The target was a bacterial DUF2007 domain-containing protein with the sequence: MWVELMEVKNAYIAEAWKELFNAEGLAVRVVPLSEKWAEAGELEPRKLYVPQGKLHVAKEIMRKI

The starting design was an 85-residue minibinder with the sequence: SREAEAVLAELRAFLTRAIEEVPDQEEFKRASAKRSAELMVKLRDVNAGSSDAVKKQYRDRFGDIMVEEHQRWEAERKRRAAAAQ

Backbone model:
Amino acid sequence: MWVELMEVKNAYIAEAWKELFNAEGLAVRVVPLSEKWAEAGELEPRKLYVPQGKLHVAKEIMRKI
Amino acid sequence: SREAEAVLAELRAFLTRAIEEVPDQEEFKRASAKRSAELMVKLRDVNAGSSDAVKKQYRDRFGDIMVEEHQRWEAERKRRAAAAQ
Repeated sequence: MWVELMEVKNAYIAEAWKELFNAEGLAVRVVPLSEKWAEAGELEPRKLYVPQGKLHVAKEIMRKI
Repeated sequence: SREAEAVLAELRAFLTRAIEEVPDQEEFKRASAKRSAELMVKLRDVNAGSSDAVKKQYRDRFGDIMVEEHQRWEAERKRRAAAAQ
């Protein structure tokens, strides 16, 4: 099960966060905030999701950063 | 702070240089994401003692630089493609 970790302002910064978490071995899903995902532009906000059992790990990674 | 401003300057300098040096879109996006992740670590470190408002301000500015430089990359590639015809 995936749970929301954070919201970021655009796709560019979302990919930077995803790269950071992947480097730490953590899977991340990036989802546009818009209900119409296929129409979401790169400047629309994104939400990042992590596996439910990894929320604590993700927050610890963010604390160290 | 001076350290936080230096991180933003480093981000812009890296991406500006990559505009000149990286013509492939996927390579540019990959390099941008990797370096940005490293610089996000630096930004969080230098802003660790800052207020939530200041932290948000710098994160927003970081994101704005990403947008500006990615759009400049695209514009530069279109300009070079037109010149090559």

The site combined a largely nonpolar helical surface of the target, formed by Tyr12, Ile13, Ala16, Trp17 and Leu20, with charged neighbors such as Lys9 and Glu19, the loop residues Glu42 and Leu43, and the C-terminal stretch ending at Ile65. All structures and outcomes described here were computed rather than measured, so each verdict on binding is a prediction drawn from a modeled interface.

The binder initially met this site with its second and third helices. From helix 2, Ala37 rested on target Glu19 and Leu20, Met40 covered target Ile13, Ala16 and Trp17, and Arg44 hydrogen-bonded to the target backbone at Met62 and Ile65. From helix 3, Met66, Val67 and His70 gathered around target Tyr12, while Asp64 formed a salt bridge with target Lys9. Each candidate was made from, and compared with, the best design up to that point, termed the baseline.

The edit Ala33Glu, in helix 2, was computed to be unfavorable. The alanine had lightly touched target Glu15, Ala16 and Glu19, whereas the candidate could not be placed on the target with confidence. A longer, negatively charged side chain facing two target glutamates probably brought both crowding and repulsion. The starting design remained the baseline.

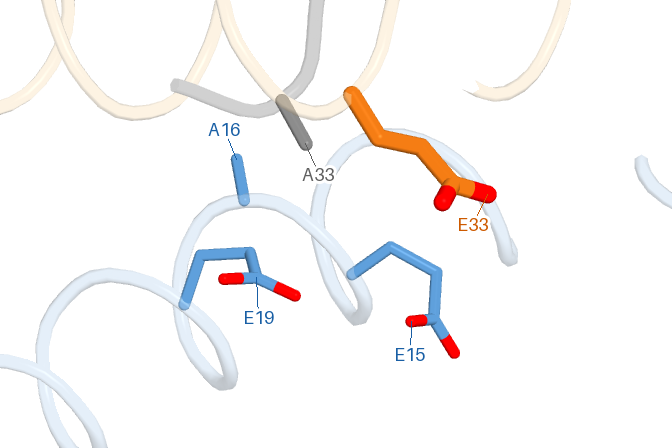
Binder edit Ala33Glu beside target Glu15, Ala16 and Glu19, with the old side chain in gray, the new one in orange and target residues in blue. Dashes in these pictures mark polar contacts in a single prediction; the description keeps to bonds found in a majority of the models.

For Ala33Leu, the predicted effect was also negative, and alanine was retained. Again no reliable pose emerged. Since leucine is uncharged, repulsion from target Glu15 and Glu19 could not account for both results, and the simpler inference was that this position had little room for a larger side chain.

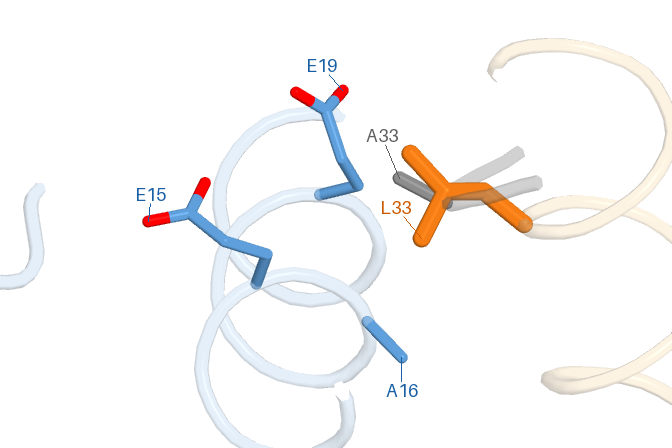
Binder edit Ala33Leu with target Glu15, Ala16 and Glu19.

Lys55Arg, in helix 3, was computed to be strongly favorable and became the baseline. The lysine had made no persistent target contact, and the arginine only grazed target Arg63. Elsewhere, binder Met40 and Val41 gained packing against target Leu20, and binder Met66 against target Ile13. Binder Val41 left target Ile65, binder Arg44 lost its hydrogen bond to that residue's backbone, and binder Phe62 left target Ile13. The benefit may have come from this resettling of the nonpolar interface, since the arginine's own contact explained little.

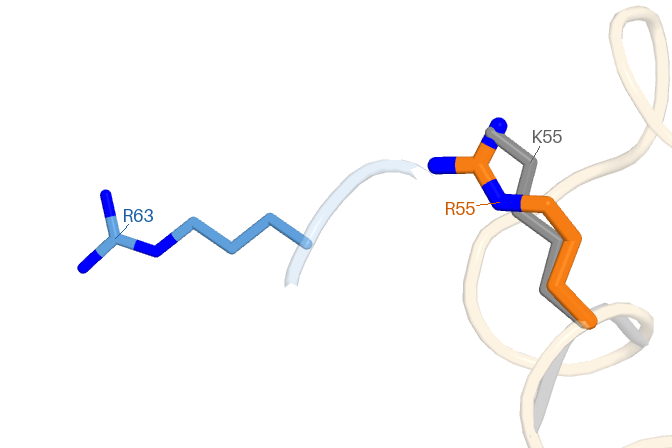
Binder edit Lys55Arg near target Arg63, with the old binder laid onto the new pose.

Reversing that charge with Arg55Glu had a large negative predicted effect, so arginine stayed. The light contact with target Arg63 gave way to a complex with no dependable arrangement. An acid might have been expected to pair with the target arginine, so simple charge matching did not explain the outcome.

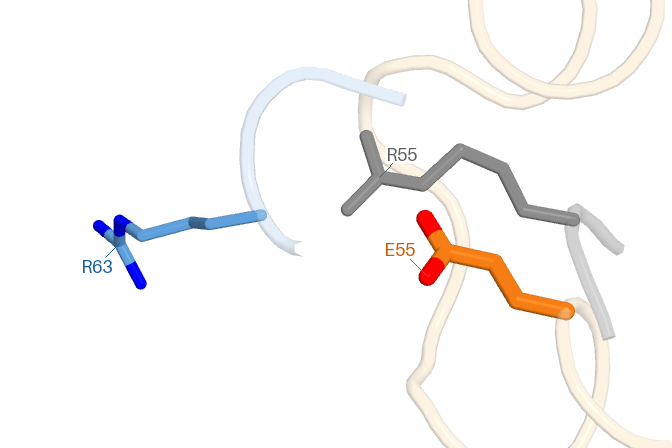
Binder edit Arg55Glu with target Arg63.

Ala31Ile, in helix 2, was computed to be about neutral and was not carried forward. Neither residue made steady contact with the target. The added nonpolar bulk presumably had no target surface to bury itself against, even though it lay on an interface helix.

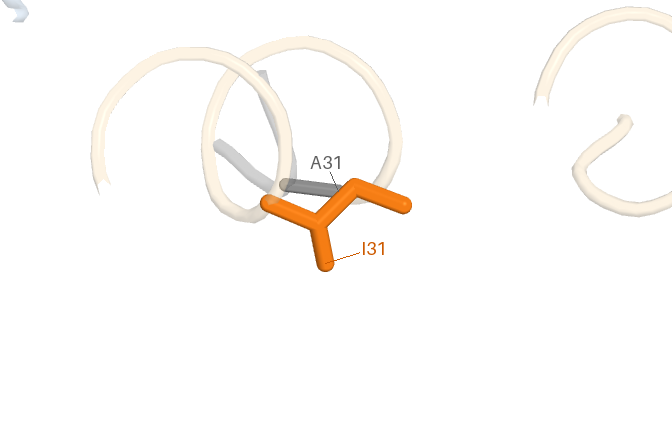
Binder edit Ala31Ile, with no target residue close enough to be drawn.

The predicted effect of Ala37Asn, further along helix 2, was strongly negative, and the baseline stood. Alanine had nestled against target Glu19 and Leu20, while the asparagine candidate had no confidently modeled position. A methyl group suits close packing against leucine; a larger, polar amide probably fitted poorly there, and asparagine is also less inclined to form a helix.

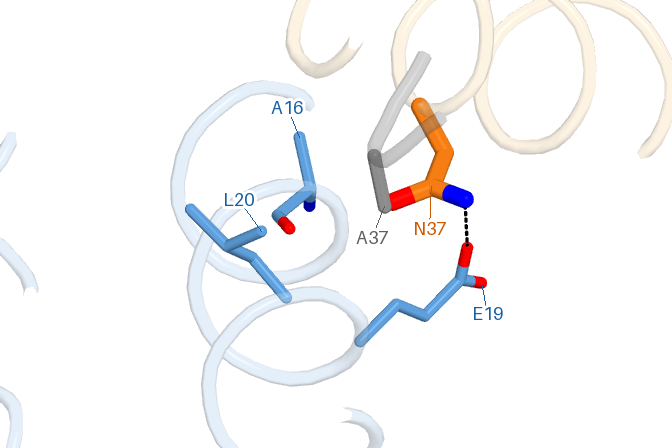
Binder edit Ala37Asn with target Ala16, Glu19 and Leu20.

Arg44Tyr, also in helix 2, was computed to be highly unfavorable and was set aside. In the baseline, the arginine lay along target Lys64 and Ile65, but with tyrosine the binder's placement became uncertain. A rigid, neutral ring may have been unable to follow the end of the target chain as a flexible, positively charged side chain could.

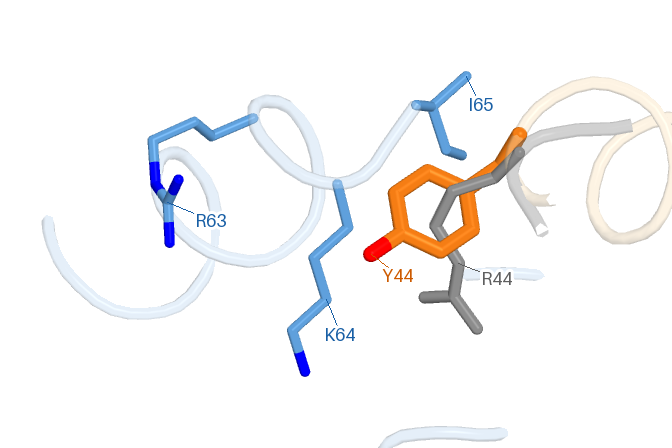
Binder edit Arg44Tyr with target Arg63, Lys64 and Ile65.

With Ala37Glu, the predicted effect was strongly negative, leaving the baseline unchanged. No trustworthy pose replaced the alanine's packing against target Glu19 and Leu20. Repulsion from that glutamate may have contributed, but neutral asparagine had also fared badly. Because glutamate is well tolerated in helices, excess size and polarity were the likelier shared causes.

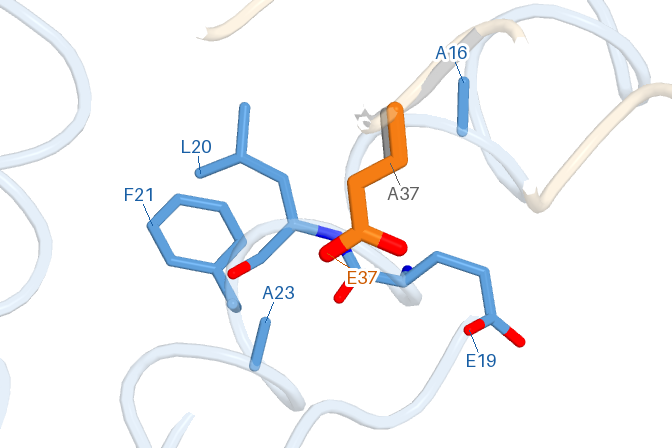
Binder edit Ala37Glu laid onto the earlier design's pose, with target Ala16, Glu19, Leu20, Phe21 and Ala23.

Ala13Arg left the prediction essentially unchanged and was not adopted. This binder position lay in helix 1, outside the two contacting helices, and neither alanine nor arginine engaged the target consistently. That separation probably explained why a considerable change in size and charge was tolerated.

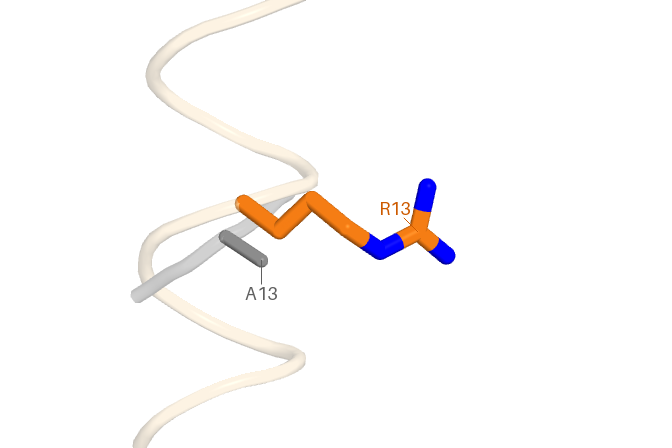
Binder edit Ala13Arg, with no target residue near enough to be shown.

The candidate carrying Arg44Val was computed to be strongly unfavorable and was dropped. Its complex was too uncertain for new contacts to be assigned. Valine is short and branches close to the backbone, so it probably could not reach across to target Lys64 and Ile65 as arginine had.

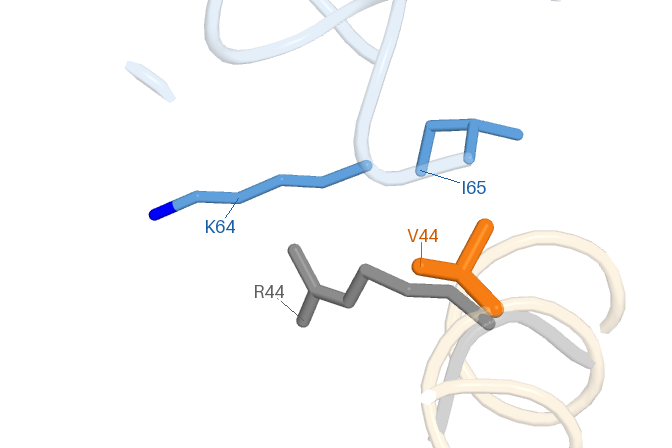
Binder edit Arg44Val laid onto the earlier design's pose, with target Lys64 and Ile65.

Arg44Leu likewise had a large negative predicted effect, and arginine was kept. Leucine suits a helix better than valine and could in principle pack against target Ile65, yet it gave no credible pose. Taken with tyrosine and valine, this suggested that nonpolar surface alone could not replace the arginine's reach, charge or hydrogen-bonding capacity.

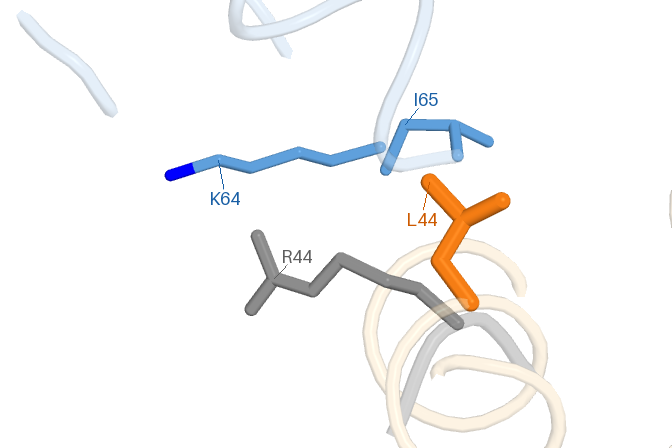
Binder edit Arg44Leu laid onto the earlier design's pose, with target Lys64 and Ile65.

In helix 3, Met66Gln was computed to be unfavorable and was not retained. Methionine had lain against target Tyr12, Ile13 and Ala16; glutamine kept Tyr12 and Ile13 but lost Ala16, and binder Val41 parted from target Leu20. A salt bridge from binder Asp64 to target Lys9 returned, and binder Lys29 and Gln71 gained packing with target Glu42 and Leu43, respectively. These gains apparently did not offset placing a polar amide on a nonpolar patch.

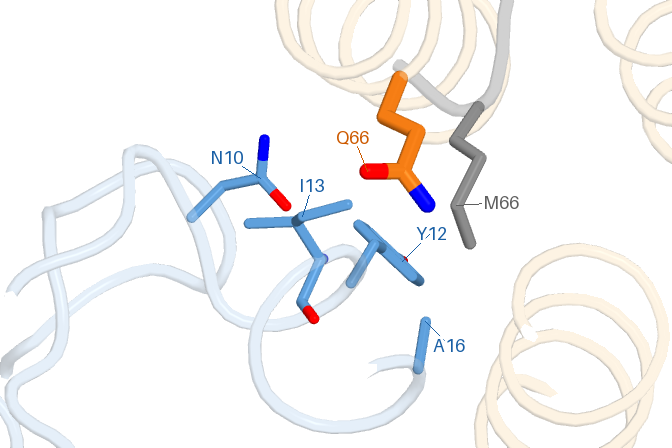
Binder edit Met66Gln with target Asn10, Tyr12, Ile13 and Ala16.

A strongly negative effect was predicted for Ser36Val, in helix 2, so serine remained. It had just brushed target Ala16, and the valine candidate could not be positioned reliably. Although valine might seem a natural partner for alanine, its branched side chain may have been too wide where the two helices approached each other.

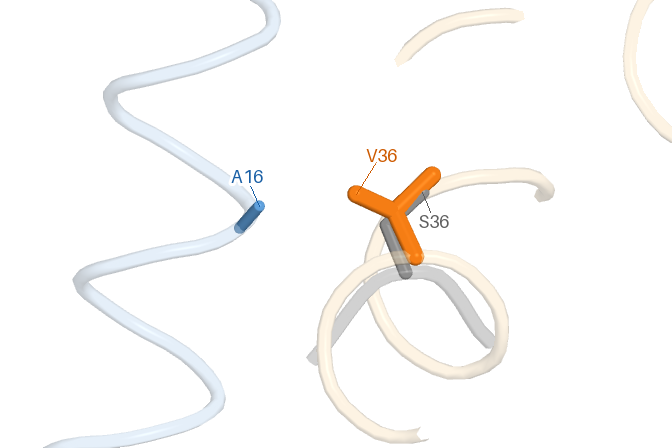
Binder edit Ser36Val with target Ala16.

Arg55Asp was computed to be highly unfavorable, and the baseline held. As with glutamate, the arginine's glancing contact with target Arg63 was replaced by an uncertain pose. Acids of both lengths had now fared poorly and lysine had been inferior to arginine, suggesting a preference for arginine itself, for reasons the direct contacts did not reveal.

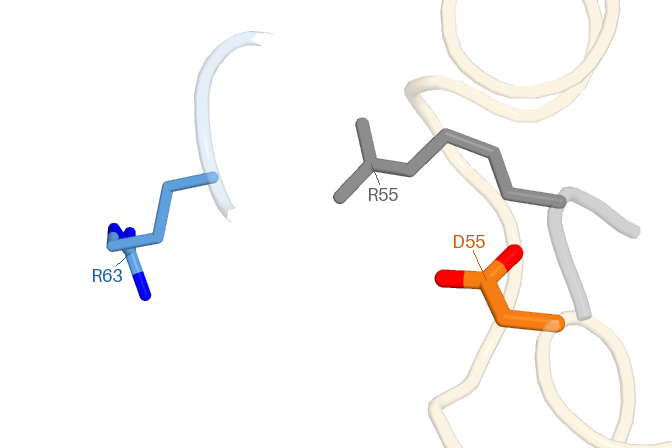
Binder edit Arg55Asp with target Arg63.

For Lys29Arg, in helix 2, the predicted effect was large and positive, making this candidate the baseline. Both residues formed a salt bridge with target Glu42. Binder Phe28 gained packing against target Tyr12 as binder Met66 lost it, and binder Asp52 formed a salt bridge with target Arg63, although the like-charged binder Arg55 also drew near that residue. Arginine's broader charged group may have shifted the binder's seating, with benefits well beyond the edited position.

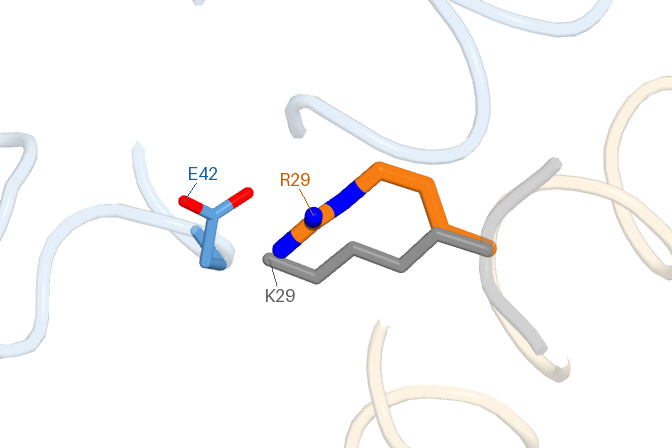
Binder edit Lys29Arg with target Glu42.

Ala33Gly was computed to be favorable and was carried forward with the two arginines. Alanine had by then packed against target Glu15, whereas glycine only skimmed target Glu15, Ala16 and Glu19. Binder Arg29 lost its salt bridge to target Glu42, and binder Arg55 and Arg59 lost packing with target Lys64 and Trp17, respectively. These losses did not explain the improvement. Relief of crowding was a plausible reason, consistent with the earlier results for glutamate and leucine, even though glycine usually destabilizes a helix.

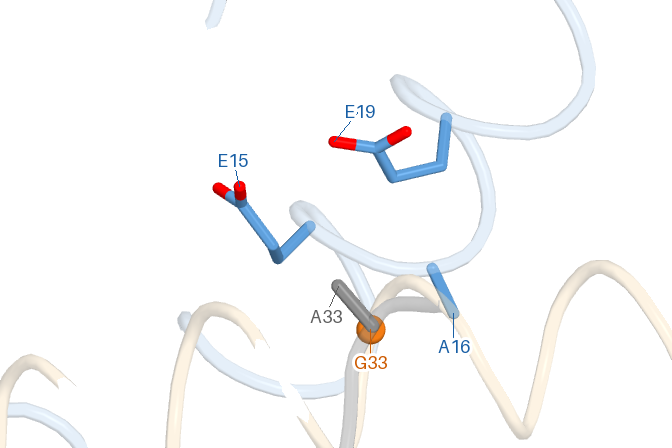
Binder edit Ala33Gly with target Glu15, Ala16 and Glu19.

The predicted effect of Arg29Asn was strongly negative, and the edit was discarded. Arginine had spanned target Tyr12 and Glu15, but asparagine reached only Tyr12. Binder His70 also lost its hydrogen bond to target Asn10 and its packing with target Ile13, while binder Gln71 gained contact with target Leu43. As the baseline already lacked the bridge to target Glu42, the cost more likely reflected the loss of a long, positive side chain beside target Glu15, together with the disturbance in helix 3.

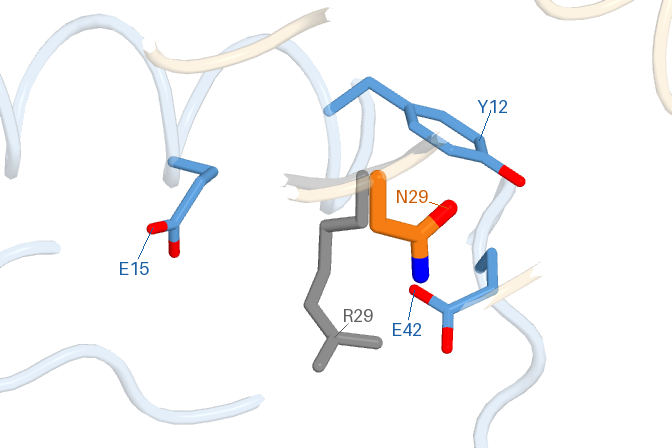
Binder edit Arg29Asn with target Tyr12, Glu15 and Glu42.

Ser32Tyr, in helix 2, was computed to be very unfavorable and was not kept. Serine had made only faint contact with target Tyr12, and the candidate yielded no well-defined complex. Aromatic rings can stack, but here the added ring probably lacked room, as binder position 32 shared a helical face with the size-sensitive positions 33 and 36.

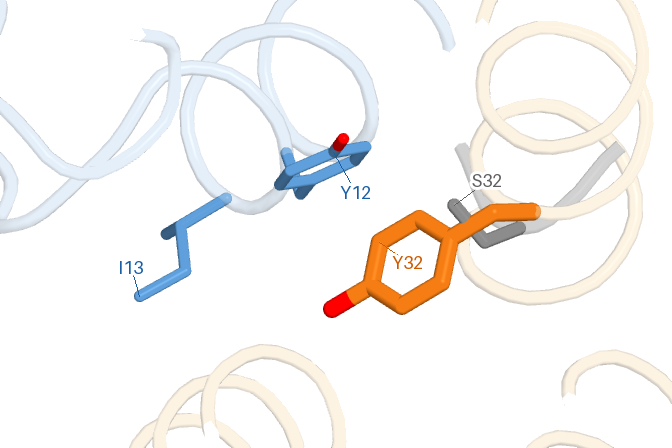
Binder edit Ser32Tyr with target Tyr12 and Ile13.

Phe28Val, a turn earlier in the same helix, had a large negative predicted effect, so phenylalanine stayed. Its ring had rested on target Tyr12, whereas valine made no lasting target contact. Binder Gln25 lost its hydrogen bond to that tyrosine, and binder His70 lost its contacts with target Asn10 and Ile13. Binder Arg29 regained the salt bridge to target Glu42, and binder Met40 and Arg55 packed against target Ala16 and Lys64, respectively, without compensating. The ring therefore seemed to help organize the contacts around the target tyrosine.

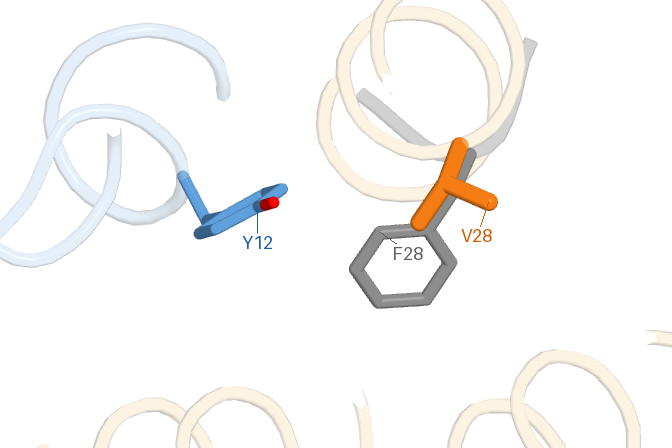
Binder edit Phe28Val with target Tyr12.

The best design overall was Lys29Arg+Ala33Gly+Lys55Arg, which was computed to be far more favorable than the start and had a confidently predicted interface. Its sequence was: SREAEAVLAELRAFLTRAIEEVPDQEEFRRASGKRSAELMVKLRDVNAGSSDAVRKQYRDRFGDIMVEEHQRWEAERKRRAAAAQ

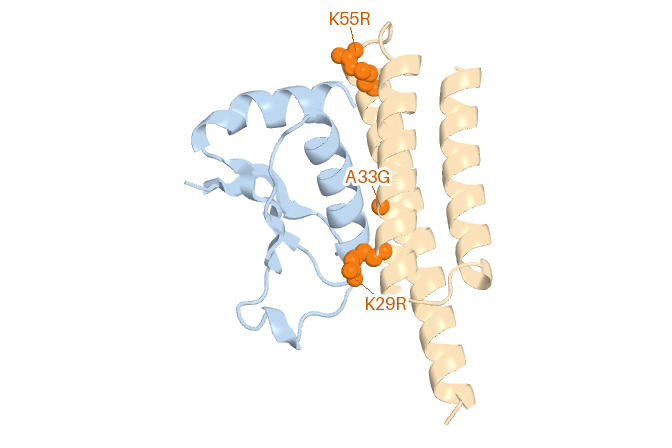
The whole final complex, with the target in pale blue, the binder in pale orange and the side chains that differ from the start as orange spheres.

Taken together, the predictions favored a binder that covered the target's nonpolar helical surface and engaged both ends of the site. At one end, binder Phe28, Arg29 and His70 packed around target Tyr12, while binder Gln25 and Glu74 hydrogen-bonded to it; the aromatic ring was preferred at position 28 and arginine at 29. In the middle, binder Met40 lay on target Trp17, Leu20 and Ile65, and nonpolar methionine was preferred to glutamine at binder position 66, against target Ile13. At the other end, binder Arg44 lay along target Lys64 and Ile65 and formed a salt bridge with target Glu24, binder Asp52 paired with target Arg63, and binder Arg59 hydrogen-bonded to the target's terminal backbone. Arginine was also favored at binder position 55, despite the nearby like charge.

Along the closely approaching face of binder helix 2, the predictions favored small side chains: serine at 32 and 36, glycine at 33 and alanine at 37. They argued against adding bulk at these positions, placing acids at 33, 37 or 55, shortening the side chains at 28 or 29, and exchanging Arg44 for an aliphatic or aromatic residue.